# Side-chain replacements in a minibinder against a DUF4369 protein

The target was a DUF4369 domain-containing protein from Bacteroidota, possibly one domain of a longer chain.

Target sequence: MTKLLYSLLFVSLTSVVSFAQCNQVVRQADKQGDKVTVRSTSTGDYWTEPVQYKQVKEKGGTRFYVQLYTLGGSFIDQKGATIFFTDGTVLEWPQARVKAGFKGKAHVSQCSLKLTEDEIGQFQEKKIISLTLSAQERSLSWAQSQRAQDIINCVLYADYCDIKSDKLVNQ

The starting design was a 71-residue minibinder with three helices.

Starting sequence: SELDALLAEFDRKNKRYNGPFDMDNDDALEAAADANGRGGDDDDGWMTPEQRREMESLERRVFRAIAEELQ

Predicted structure:
Amino acid sequence: MTKLLYSLLFVSLTSVVSFAQCNQVVRQADKQGDKVTVRSTSTGDYWTEPVQYKQVKEKGGTRFYVQLYTLGGSFIDQKGATIFFTDGTVLEWPQARVKAGFKGKAHVSQCSLKLTEDEIGQFQEKKIISLTLSAQERSLSWAQSQRAQDIINCVLYADYCDIKSDKLVNQ
Amino acid sequence: SELDALLAEFDRKNKRYNGPFDMDNDDALEAAADANGRGGDDDDGWMTPEQRREMESLERRVFRAIAEELQ
Repeated sequence: MTKLLYSLLFVSLTSVVSFAQCNQVVRQADKQGDKVTVRSTSTGDYWTEPVQYKQVKEKGGTRFYVQLYTLGGSFIDQKGATIFFTDGTVLEWPQARVKAGFKGKAHVSQCSLKLTEDEIGQFQEKKIISLTLSAQERSLSWAQSQRAQDIINCVLYADYCDIKSDKLVNQ
Repeated sequence: SELDALLAEFDRKNKRYNGPFDMDNDDALEAAADANGRGGDDDDGWMTPEQRREMESLERRVFRAIAEELQ
């Protein structure tokens, strides 16, 4: 009986938390307020979030970036980024530069890409199954794929979430 | 420790040859991303073959040191 009651409350709470997931985004402004940055995570958590988003708003316009992470590998100077979607479609940047380095003892590969409006749309509409940076492939769990698809809208439309996020960032 | 020294040397040379590797420098990440968007430049602005071999050697030494610590 109590277990069933807690399960019903947990489901209701997780639904509310799902709506509040946009509170995770991090909003920063420079001192003058001239440049506002919104990120999908407060850190470069490459273990949990292989796909991270960043939006920059400033006088020259708005730019949207994806930051991709793979783990392992032995090559330093790498090229090429590919996103595989569950529907069988692919986005490719064959000349994208891939940087590698150590974070603690972990070898991490990273690629940052500026997305076009078409590419943003594909990340909004499709689930990522895997990504490749040069020779390093990383599959996403279903939960990681779902979070990447959900959080992109939070980053794109941060204004409706940013009161709470702004306070957390300023601490 | 020897591992800490190897990691520091790797990071110094990697930054020197390849620019900052970090999730901590938003301006550098933006510059790199902006170049990737349309810049399709093939001039091999990365490392020379000698620099690449040096970095690969450092990388192997770091991995070996990590493995020895886990024994």

The site lay mainly on the target's strands and nearby loops. Binder helix 2 faced basic target residues, including K35, R39, K54 and R63, while helices 1 and 3 met target F102. The binder loop after helix 1 reached target Y46, Y69 and V108.

All structures and effects here were computed, and none was confirmed by experiment. Each trial was compared with the parent, the best design up to that point.

## Trial 1. D26N

Binder D26, in helix 2, formed salt bridges with target R39 and K54. Its replacement was predicted to be neutral. N26 gave up the bridges but hydrogen-bonded to target Q28 and, through its backbone, to K54, which may have compensated.

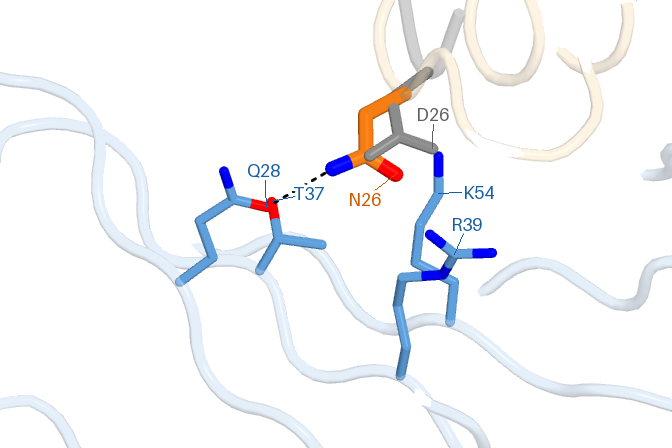
D26N near target Q28, R39 and K54, with the old side chain gray, the new one orange and target residues blue. Dashes in these pictures mark polar contacts in a single prediction; the discussion ignores those that don't recur across predictions.

## Trial 2. E59Q

In helix 3, binder E59 lay against target S74, I76, F102 and H107 and hydrogen-bonded to H107. Predicted affinity held about steady. Q59 kept the F102 contact and the hydrogen bond, suggesting that the charge was dispensable.

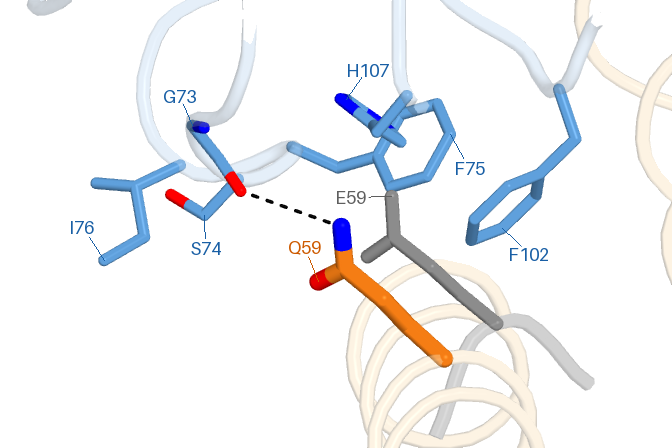
E59Q with target S74, I76, F102 and H107.

## Trial 3. P20L

The backbone of binder P20, a loop residue, hydrogen-bonded to target K99. Leucine was predicted to be deleterious. L20 made no lasting target contact, and neighboring F21 lost target V108. Proline restricts the backbone and may have held this loop in shape.

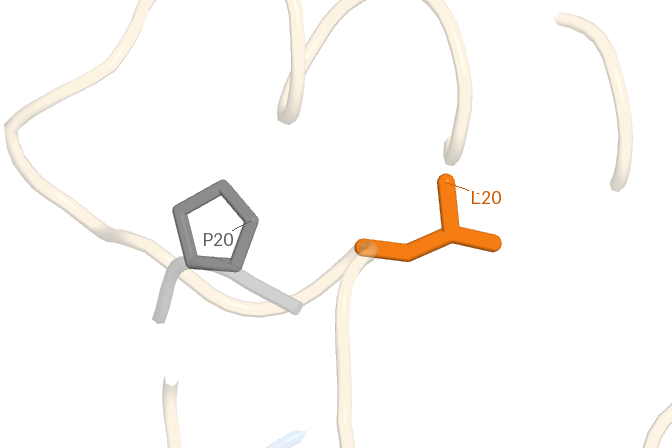
P20L, with the old binder overlaid on the new pose and no target residue near enough to draw.

## Trial 4. D24V and L29R

Binder D24, in the same loop, paired with target K103, while L29 in helix 2 grazed target Q67, Q110 and S112. Predicted affinity decreased. V24 rested against target R39, R29 came near the positive target K99, and binder D26 lost its salt bridges. Shifting the charge toward positive probably suited this basic surface poorly, though neither replacement was isolated.

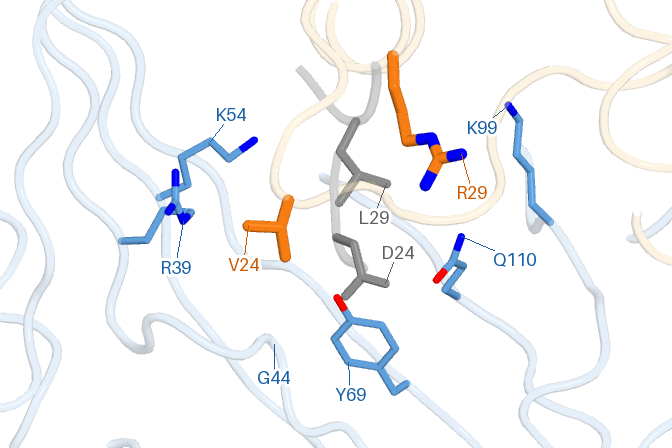
D24V and L29R near target R39, K54 and K99, with the old binder overlaid on the new pose.

## Trial 5. D24T and E30D

Binder D24 bridged to target K103; E30, in helix 2, bridged to target K35, K54 and R63 and touched Y65. Together the replacements were predicted to be neutral. T24 had no persistent contact, while the shorter D30 kept the K54 bridge and Y65 contact. Retaining a negative charge at 30 may have been enough.

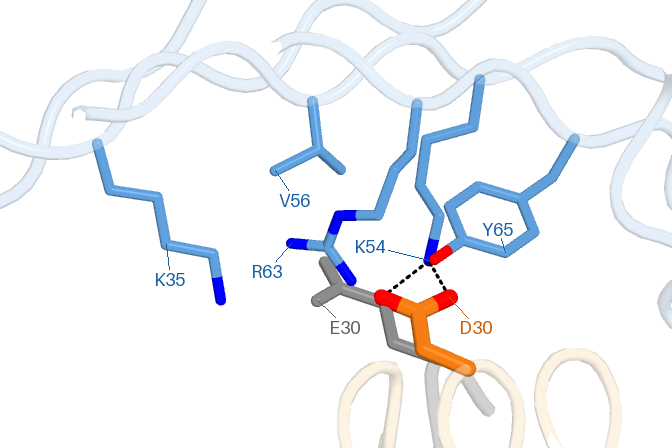
E30D among target K35, K54, R63 and Y65.

## Trial 6. D41Q

Binder loop residue D41 only brushed target R97. Predicted affinity was essentially unchanged. Q41 made no stable contact, consistent with a peripheral position.

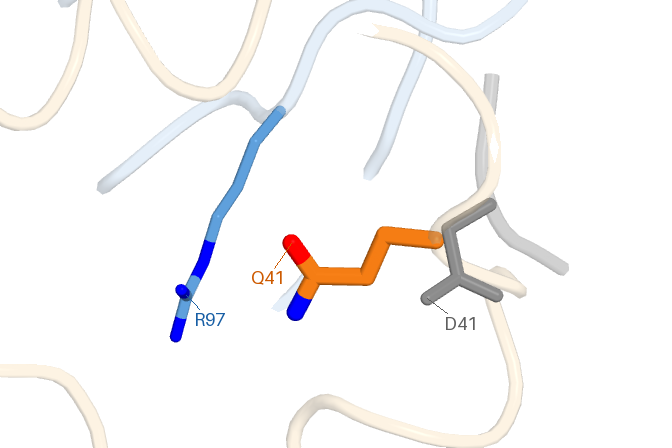
D41Q near target R97.

## Trial 7. E30R

This replacement reversed the charge of binder E30, the partner of target K35, K54 and R63. It was predicted to be deleterious. R30 found a salt bridge with target E58 but sat close to K35 and R63. Repulsion likely outweighed the new bridge, which fits the earlier tolerance of aspartate.

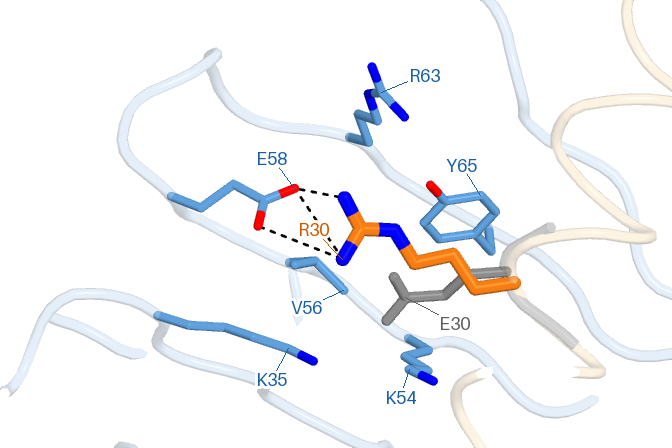
E30R with target K35, K54, E58 and R63.

## Trial 8. M23I

Binder M23, in the loop before helix 2, contacted target Y46, Y69 and K103. Predicted affinity increased, and this design became the parent. I23 kept Y46 and K103, added target V108 and Q110, and made a backbone hydrogen bond to Y69. The branched, less flexible side chain probably fitted this partly aromatic patch more snugly.

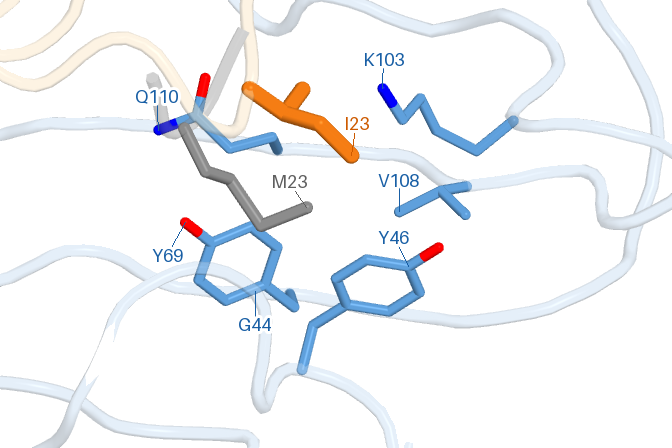
M23I with target Y46, Y69, K103, V108 and Q110.

## Trial 9. D24N

Binder D24, salt-bridged to target K103, was exchanged for its uncharged amide. The result was a decrease in predicted affinity. N24 only skimmed target T43 and G44. The lost bridge may have mattered, but it also vanished in trials 1 and 5 with no predicted penalty, so the contacts explain this incompletely.

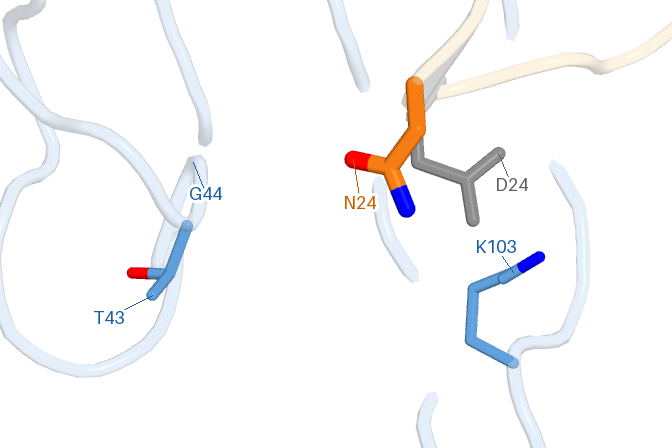
D24N near target T43, G44 and K103.

## Trial 10. D34E and F63L

Binder D34, in helix 2, bridged to target R63 and hydrogen-bonded to Y65; F63, in helix 3, lay against target F102 and H107. The pair was predicted to be beneficial and joined M23I in the parent.

E34 kept its partners and added a salt bridge to target K114, while L63 retained F102 and H107. Elsewhere, binder N18 gained a hydrogen bond to target Q78, and the L29 backbone gained one to target S112. Glutamate's longer reach is a plausible reason, but neither replacement was tested alone.

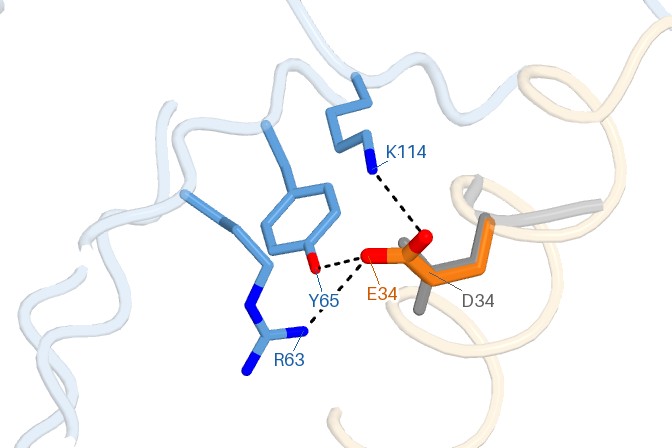
D34E with target R63, Y65 and K114.

## Trial 11. L29F and R52E

In the new parent, binder L29 contacted target Q67 and Q110 besides its backbone bond to S112, and R52, in helix 3, leaned on target F75. Predicted affinity decreased. F29 spread across target K54, Y65, V66, Q67 and S112 but lost the hydrogen bond, and E52 hardly reached F75. Binder N18 and P20 also lost their hydrogen bonds, so the ring may have shifted the fit.

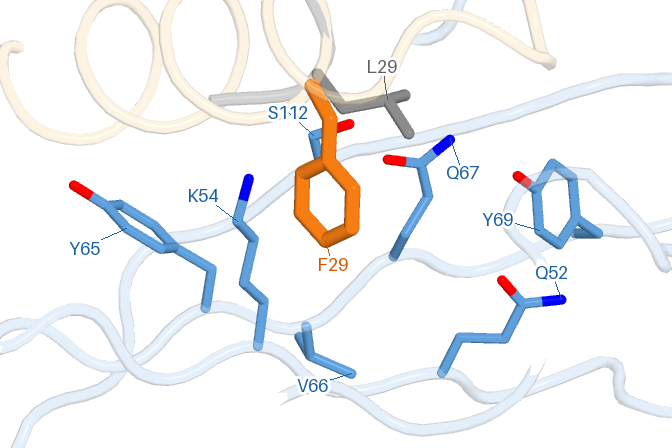
L29F with target K54, Y65, V66, Q67 and S112.

## Trial 12. D26E and L29F

Binder D26 bridged to target R39 and K54, about a helical turn from L29, which met target Q67, Q110 and S112. These replacements were predicted to be strongly deleterious. E26 kept its bridges and F29 also touched R39 and K54, but binder I23 lost its bond to target Y69. Two enlarged neighbors may have crowded the same spot.

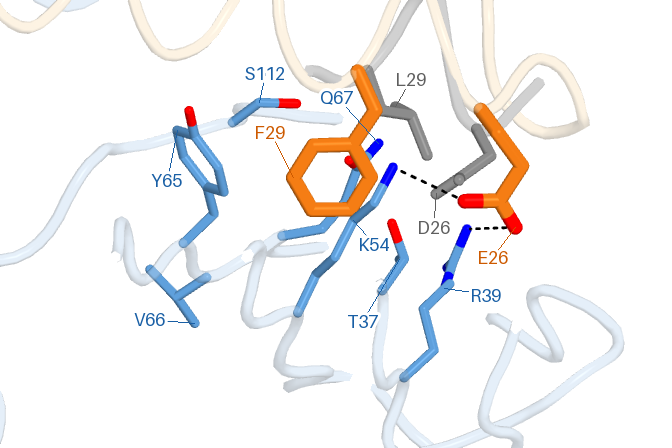
D26E and L29F with target R39, K54, Y65 and Q67.

## Trial 13. L29F and R52Y

Aromatic rings replaced binder L29, beside target Q67 and Q110, and binder R52, against target F75. Predicted affinity decreased sharply. F29 again lost the backbone bond to target S112, Y52 kept the F75 contact, and binder F21 lost target F102. These changes do not clearly account for the size of the drop.

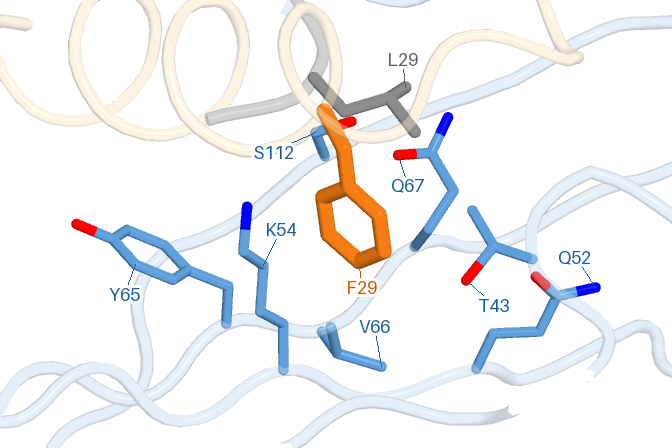
L29F near target K54, Y65, Q67 and S112.

## Trial 14. F10I and L29I

Binder F10, in helix 1, covered target F75, G101 and F102, while L29 met target Q67, Q110 and S112. The combination was predicted to be deleterious. I10 lost G101, and I29 retained only Q67. Either the missing ring or the altered branching could have loosened the fit.

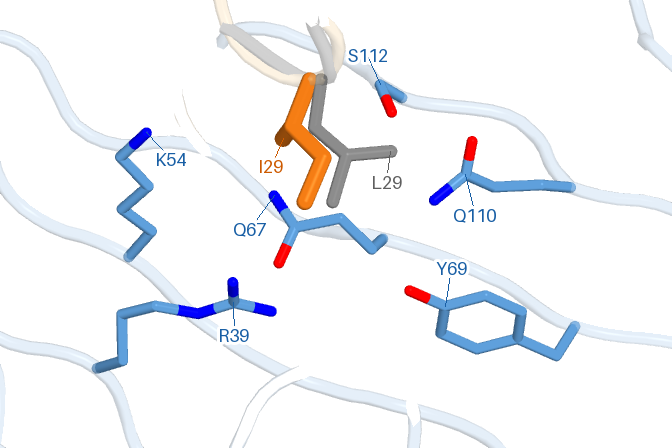
L29I with target Q67, Q110 and S112.

## Trial 15. D26N and V62T

Binder D26 paired with target R39 and K54, and V62, in helix 3, touched target F102. A decrease in affinity was predicted. N26 lost the salt bridges, while T62 stayed against F102. Since D26N had been neutral in prediction, a polar hydroxyl beside that ring is a possible cause, though the parent had changed since trial 1.

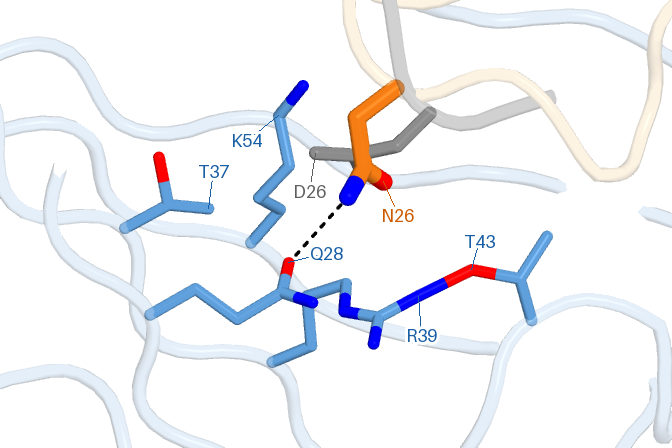
D26N near target R39 and K54.

## Trial 16. L29F

Here binder L29, next to target Q67, Q110 and S112, was replaced alone. Phenylalanine was predicted to be deleterious. It touched more of the target, yet the hydrogen bonds from binder positions 18, 23 and 29 disappeared. As arginine and isoleucine had also appeared only in designs with lower predicted affinity, this spot probably suited leucine's particular shape. The steeper drops in trials 12 and 13 suggest that D26E and R52Y added costs alongside F29.

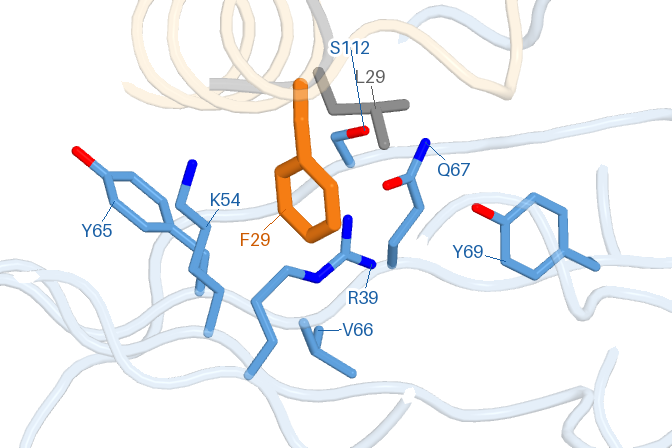
L29F with target R39, K54, Y65, Q67 and S112.

## Trial 17. N14D

Binder N14, in helix 1, touched target F75 and hydrogen-bonded to the backbone of A100. Predicted affinity decreased greatly. D14 formed a salt bridge with target K99 but lost those contacts, and binder N18 and P20 lost their hydrogen bonds. Aspartate lacks asparagine's hydrogen-bond donor, which may have anchored this region.

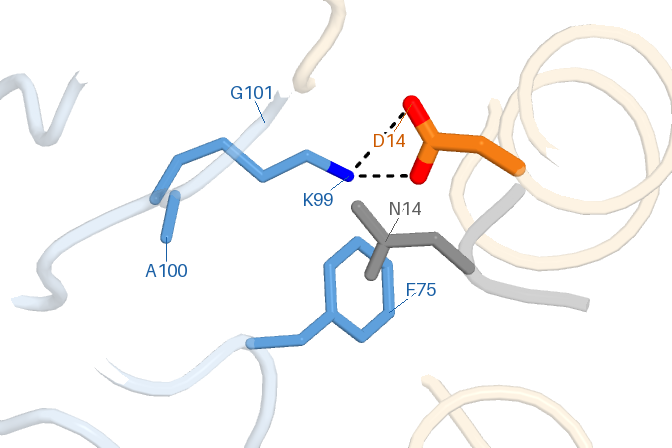
N14D with target F75, K99, A100 and G101.

## What the predictions favor at this site

The best design came from trial 10 and carried M23I, D34E and F63L. Its predicted affinity was far higher than that of the start, and its interface was modelled with confidence.

Final sequence: SELDALLAEFDRKNKRYNGPFDIDNDDALEAAAEANGRGGDDDDGWMTPEQRREMESLERRVLRAIAEELQ

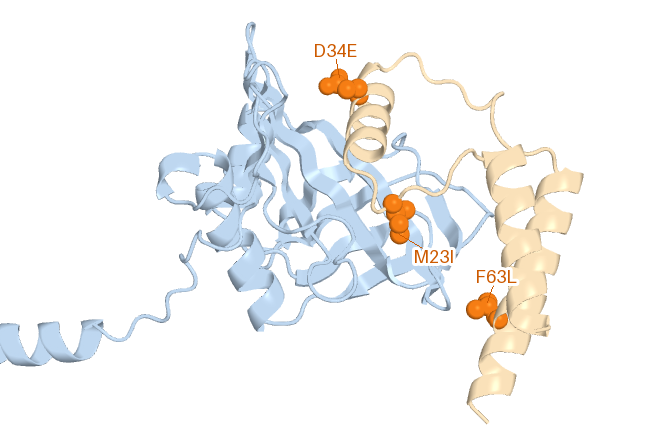
The final complex, with the target pale blue, the binder pale orange and side chains that differ from the start as orange spheres.

The predictions favored an acidic face on binder helix 2, with D26, E30 and E34 meeting target K35, R39, K54, R63 and K114. They favored isoleucine at binder 23 against target Y46, Y69 and V108, and leucine at 29 beside target Q67 and Q110. Around target F102, the best design used nonpolar side chains at binder 7, 10, 21, 62, 63 and 66, though none was varied alone.

Binder N14, P20 and, less clearly, D24 appeared worth keeping, whereas 41 and 59 tolerated glutamine. The predictions argued against positive charge at 30, phenylalanine at 29, and aspartate at 14, where a new salt bridge did not make up for the contacts it displaced.